Biochemist: The chemical problem is gripping a surface made mostly of strands, where nonpolar side chains lie among polar ones and exposed backbone. The target is a NUDIX domain-containing protein from Candidatus Jorgensenbacteria.

Target sequence: MKQFTAVRSVIFHRDKILIIRESMRYAGGTQKGKYDFPGGKIEPGEQYDDAVKREVFEETGLRVKVGKPFHVGEWRPEINGERIQIIGIFFECSLSGDSEVKLSSAHDAYKWIEPEEYKQHNITEETERAFKAYLLK

Starting minibinder: MSEELKKIQESMASPEVKKIIRDMIRNYEEIKENKNEYLLELLQKVDPKNITPVAQLFTFFFEMAEKGKLDEIEKLLQ

The predicted pose of the binder on its target:
Amino acid sequence: MKQFTAVRSVIFHRDKILIIRESMRYAGGTQKGKYDFPGGKIEPGEQYDDAVKREVFEETGLRVKVGKPFHVGEWRPEINGERIQIIGIFFECSLSGDSEVKLSSAHDAYKWIEPEEYKQHNITEETERAFKAYLLK
Amino acid sequence: MSEELKKIQESMASPEVKKIIRDMIRNYEEIKENKNEYLLELLQKVDPKNITPVAQLFTFFFEMAEKGKLDEIEKLLQ
């Protein structure tokens, strides 16, 4: 099974954390209509902090400072008939610019939520585990 | 040489990463049951410049270990 390292960005702003929803119409999506954190795979030759900044900017238009890792997760999606393993590293992030969100076509909604209210939102299981880890640290 | 082994070898250029690889081999039976916790603790302690190579090494190390190829990694440490 092919294995990849991915980063996930927990962006904290004014006591709230950003979550974004994968578009119902996104052909490459595996979690359509569910909220998750901005992120993606680390590319060849790319460092973790550059991967976070790239993915966040691409998906949300936001610029961030990358903090410390606080959670490691693992999931095994099926993509184009192939099961892969992703090891995800979740980083605390803060804004280094304005807070206006401009979503890419892969996502169709966003929310700034209070972390303690995460159960009220349609989030992925991996996102739920990360919220629990965030609140316990 | 496999692609996984080449990436492990490249990461050994850092003395900190090389030490981590030795520790992972020594303690493999214990850490294989708690991989995510072990990785998180590593990433919180290493020099930030080594976060990426440690994270990528981690996935390749366990892929090699599952194939019964830890001895190939040990040879690179020699």

Structural biologist: Every structure and outcome here comes from a prediction model, not an assay. Each variant is compared with the reference, the best design so far.

Biochemist: Binder Q44, in helix 3, hydrogen-bonds to the backbone of target P69, while Q56, in helix 4, grazes target T5 and I42. Assuming Q44V/Q56R were built, would it beat the reference?

Structural biologist: Probably not; it is predicted to fall far short. R56 hydrogen-bonds to target E43's backbone, but valine cannot make Q44's bond, and binder E63 leaves target Q3. Either replacement could be responsible.

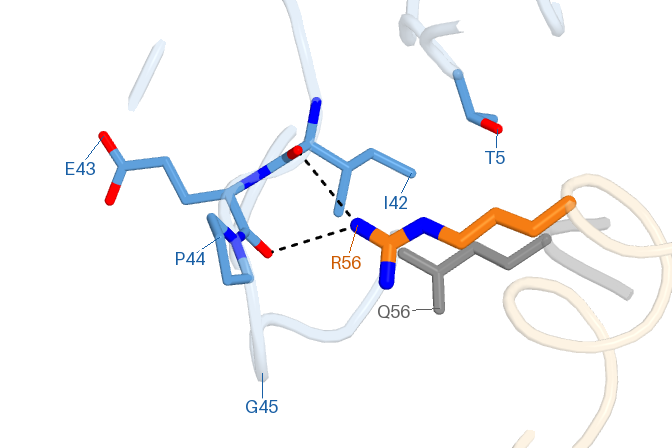
Q56R near target T5, I42 and E43, with the old side chain gray, the new one orange and target residues blue. Only one of the repeated predictions is pictured each time, with dashes for its possible hydrogen bonds; the text counts only contacts that most of the models share.

Biochemist: In binder helix 3, L40 lies against target P69, F70, H71 and V72, and L43 against I89. What's the verdict on L40V/L43I?

Structural biologist: Unfavourable, with much weaker predicted binding. The model cannot place the binder reliably. Both new residues branch at the beta carbon, which may suit this helix and its packing poorly.

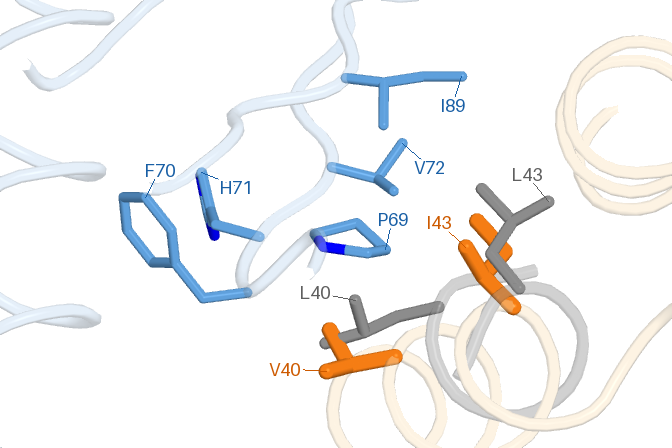
L40V/L43I with target P69 through V72 and I89.

Biochemist: Binder E63, in helix 4, rests on target Q3. Is E63D a poorer binder than the reference?

Structural biologist: No, it is predicted to be equivalent. The shorter acid still reaches Q3, so that contact apparently tolerates losing a methylene.

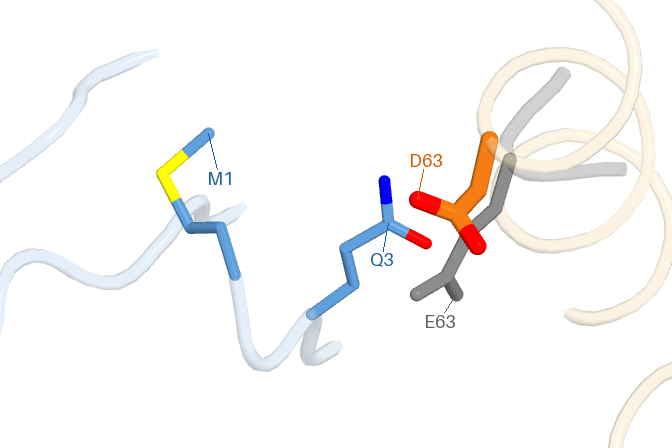
E63D beside target M1 and Q3.

Biochemist: Binder L40 covers target P69 through V72, and A55, in helix 4, brushes T5 and I89. Is L40V/A55V likely to strengthen binding?

Structural biologist: No, it probably weakens it greatly, and again no dependable arrangement emerges. L40V is the shared suspect, though A55V could contribute.

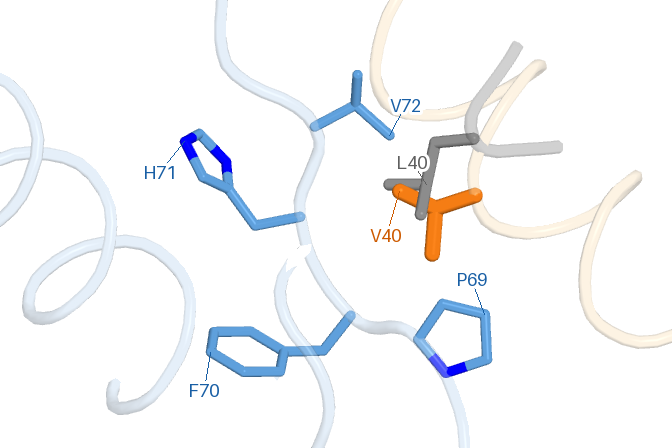
L40V with target P69, F70, H71 and V72.

Biochemist: Binder L39, in helix 3, contacts target V72, and F60, in helix 4, skims Q3. Would L39Y/F60M outdo the reference?

Structural biologist: Probably not; it is expected to trail badly. M60 still skims Q3, but Y39 holds no consistent target contact. Losing the nonpolar fit against V72 is a plausible cause, though not isolated.

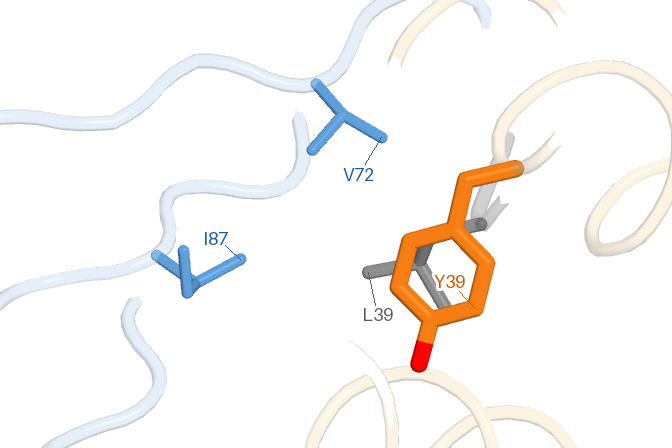
L39Y near target V72 and I87.

Biochemist: Back to binder E63, against target Q3. What's the verdict on E63F?

Structural biologist: Favourable: predicted binding improves, and this becomes the reference. F63 lies against both target M1 and Q3, suggesting that a broad, uncharged ring covers this spot better than either acid. Elsewhere, binder K35 forms a salt bridge with target E74, binder N36 meets G73, and binder T59 hydrogen-bonds to T5.

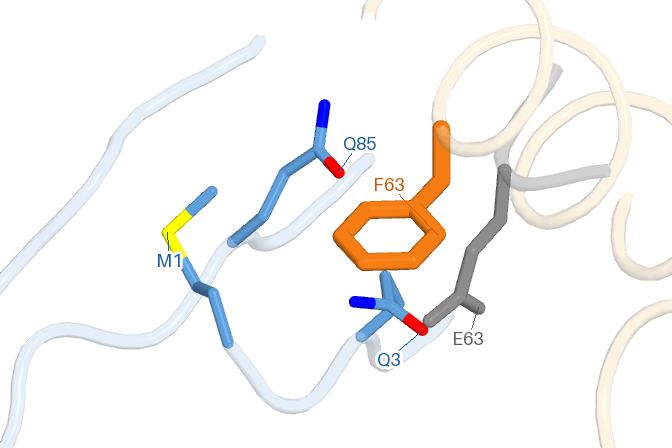
E63F with target M1, Q3 and Q85.

Biochemist: Binder K7, in helix 1, and I21, in helix 2, have no lasting target contacts. Does K7Q/I21L bind more poorly?

Structural biologist: No, it is predicted to bind better, and both replacements carry forward. Neither new residue steadily touches the target. Binder F58 gains target I87 while binder N36 loses G73, but the contacts don't clearly explain the improvement.

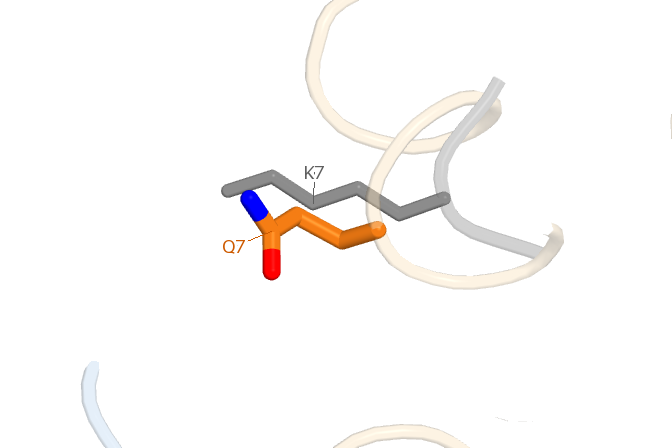
K7Q, with no target residue near enough to draw.

Biochemist: Binder L40 still sits on target P69 through V72, and L43 on I89. Is L40F/L43F likely to strengthen binding?

Structural biologist: No, the prediction is much weaker binding, with no trustworthy placement. One or both rings may be too bulky for spaces that fit leucine.

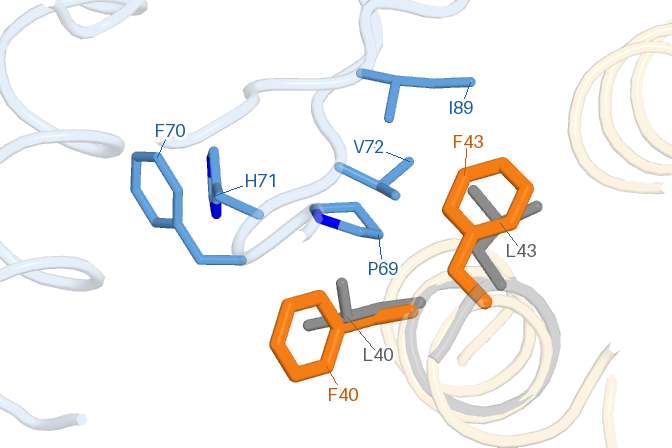
L40F/L43F laid onto the earlier design's pose, with target P69 through V72 and I89.

Biochemist: Binder A55 grazes target T5 and I89, and Q56 now hydrogen-bonds to T5. If A55L/Q56R were built, would it beat the reference?

Structural biologist: Probably not; it is modelled as far weaker. L55 presses against T5 and I89, R56 reaches target G45 and the E46 backbone, and binder F63 gains a backbone hydrogen bond to Q3. However, F63 loses M1, and two binder-to-target salt bridges disappear, K35 to E74 and E66 to R76. The larger side chains may shift helix 4.

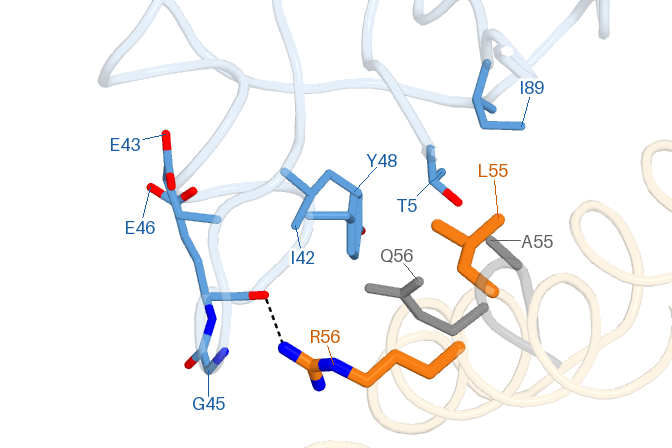
A55L/Q56R with target T5, G45, E46 and I89.

Biochemist: What's the verdict on L40I alone, at the binder leucine spanning target P69 through V72?

Structural biologist: Unfavourable, with a large predicted loss. I40 touches the same residues, and binder A55 even gains target I89, so the contacts don't account for it. Since isoleucine is leucine's isomer, I infer that exact shape or helix preference matters, which also fits the valine and phenylalanine variants.

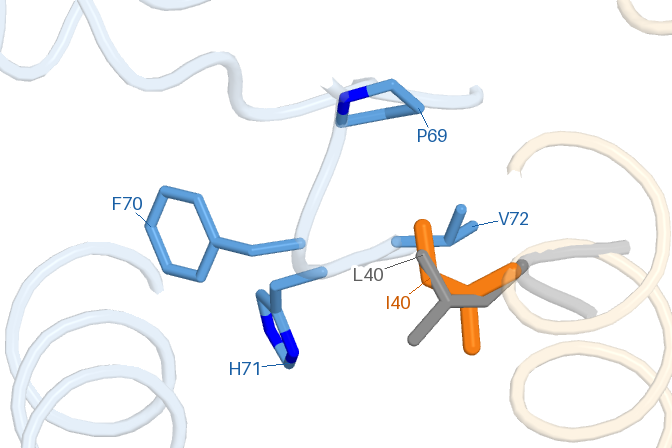
L40I against target P69, F70, H71 and V72.

Biochemist: Binder A13, in helix 1, makes no regular target contact. Is A13K a poorer binder?

Structural biologist: No, a comparable one by prediction. The lysine also stays clear, presumably leaving its charge in solvent.

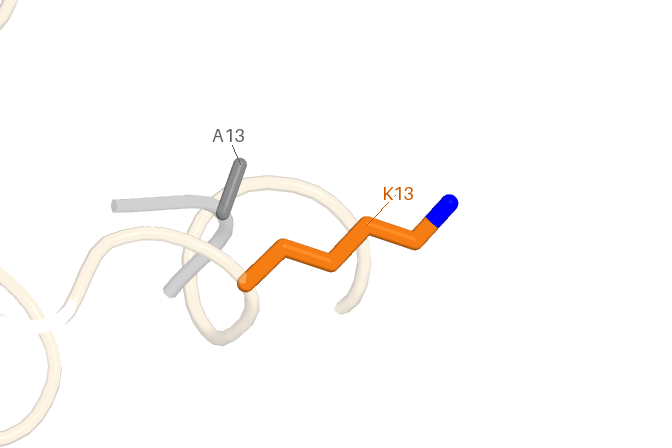
A13K, with no target residue within drawing range.

Biochemist: Binder L57 is in helix 4 but has no persistent target contact. Is L57M likely to strengthen binding?

Structural biologist: No, it is probably neutral. M57 doesn't engage the target either, and neighbouring F58 loses target I87 without an evident penalty.

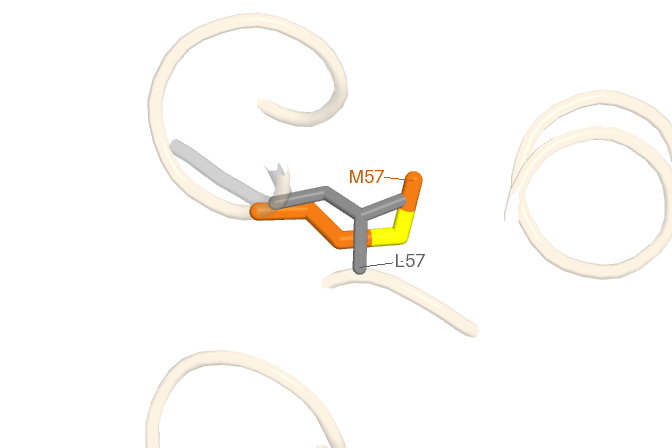
L57M, with no target residue close enough to show.

Biochemist: In binder helix 4, F60 now leans on target Q3, while F62 has no stable target partner. Would F60A/F62N beat the reference?

Structural biologist: Most likely, yes; predicted binding improves, making this the reference. A60 only brushes Q3, and N62 only brushes target E74 and Q85. But binder Q7 now hydrogen-bonds to Q3, F63 reaches target K2, and N36 regains G73. Removing bulk may let the neighbours settle closer, though neither replacement can be credited alone.

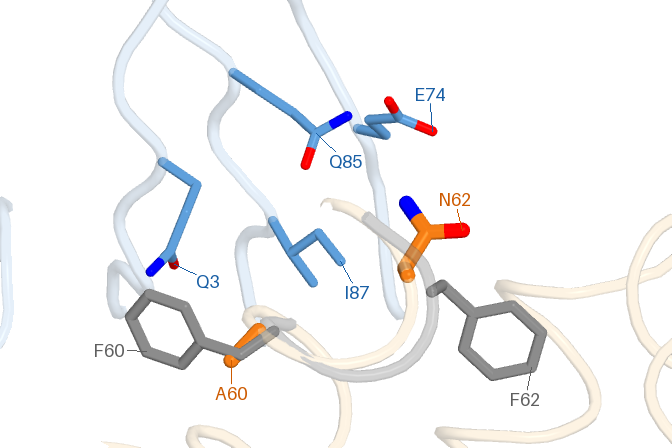
F60A/F62N with target Q3, E74, Q85 and I87.

Biochemist: Binder L39 rests on target V72, and N62 skims E74 and Q85. What's the verdict on L39K/N62H?

Structural biologist: Unfavourable: computed binding drops sharply. K39 keeps V72 and H62 grazes Q85, but binder Q7, F58 and T59 lose their links to target Q3, I87 and T5, respectively. A charge beside nonpolar V72 may be costly, although the histidine could also be responsible.

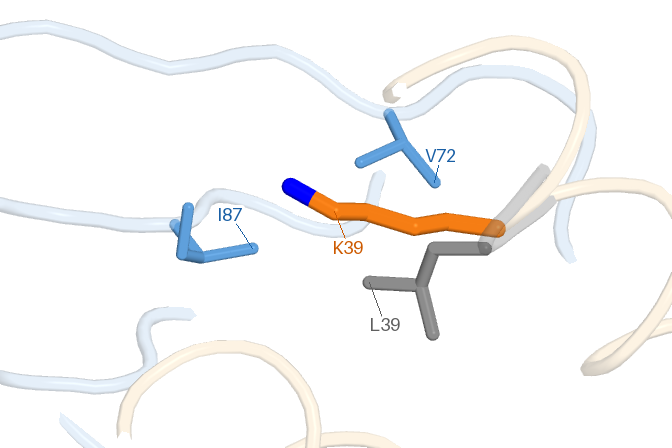
L39K near target V72 and I87.

Biochemist: Take binder N62 alone, with its light touch on target E74 and Q85. Does N62V bind more poorly?

Structural biologist: No, it is expected to match the reference, which stays. V62 brushes Q85, and binder N36 gains a hydrogen bond to target V72's backbone. Asparagine's amide therefore seems dispensable.

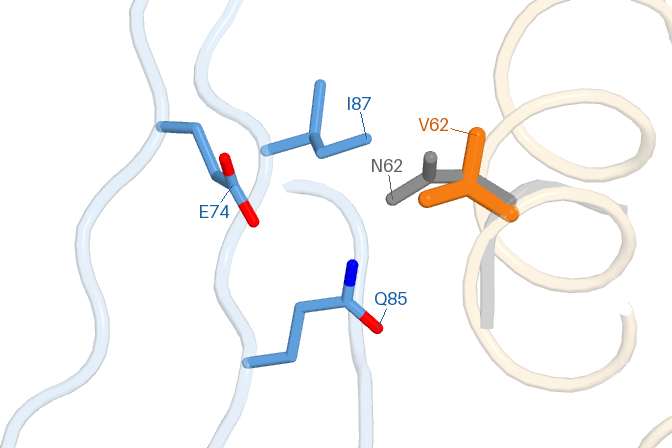
N62V beside target E74, Q85 and I87.

Biochemist: Binder Q44 bonds to target P69's backbone. Binder T59, in helix 4, contacts target Q3 and I87 and hydrogen-bonds to T5. Is Q44F/T59S likely to strengthen binding?

Structural biologist: No, it probably weakens it substantially. F44 lies against target K68 and cannot make the P69 bond. S59 makes a backbone hydrogen bond to Q3 but loses T5 and I87. Binder Q7, N36 and F58 also lose contacts. Glutamine's amide, threonine's methyl, or both may matter.

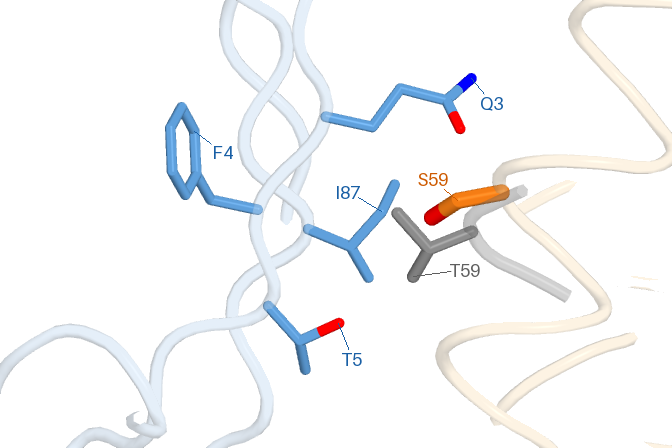
T59S with target Q3, F4, T5 and I87.

Biochemist: Which design comes out best overall?

Structural biologist: The one carrying K7Q/I21L/F60A/F62N/E63F. It is predicted to bind far better than the start, with a confidently modelled interface.

Final sequence: MSEELKQIQESMASPEVKKILRDMIRNYEEIKENKNEYLLELLQKVDPKNITPVAQLFTAFNFMAEKGKLDEIEKLLQ

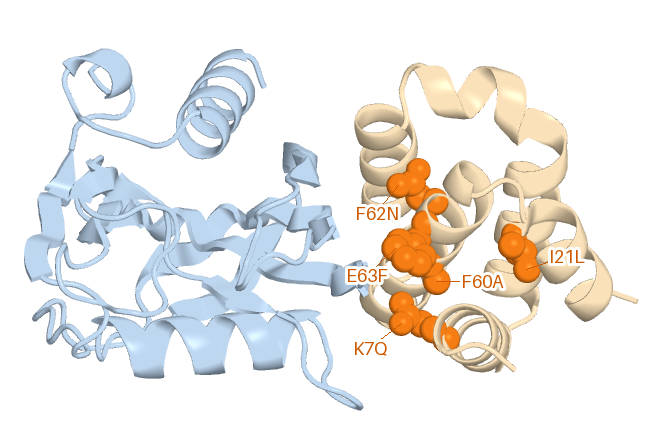
The final complex, target pale blue and binder pale orange, with side chains changed from the start as orange spheres.

Biochemist: So what does this target want from a binder?

Structural biologist: In binder helix 3, the predictions favour leucine at 40, over target P69 through V72, where even isoleucine fares badly. They also support L39 on V72, L43 on I89 and Q44 bonding to P69's backbone, although those change only in pairs.

In helix 4, they favour an aromatic ring at 63, covering target M1, K2, Q3 and Q85, and threonine at 59, bridging Q3, T5 and I87. Binder I51 and T52 hold the region around target Q47 and Y48, and binder E66 pairs with R76, but none is varied. Alanine at 60 with asparagine or valine at 62 is preferred to two phenylalanines.

The predictions discourage beta-branching at 40 and, less certainly, rings at 40 and 43, tyrosine or lysine at 39, larger residues at 55, arginine at 56, and losing the amide at 44. Fit appears to matter more here than simply adding nonpolar bulk.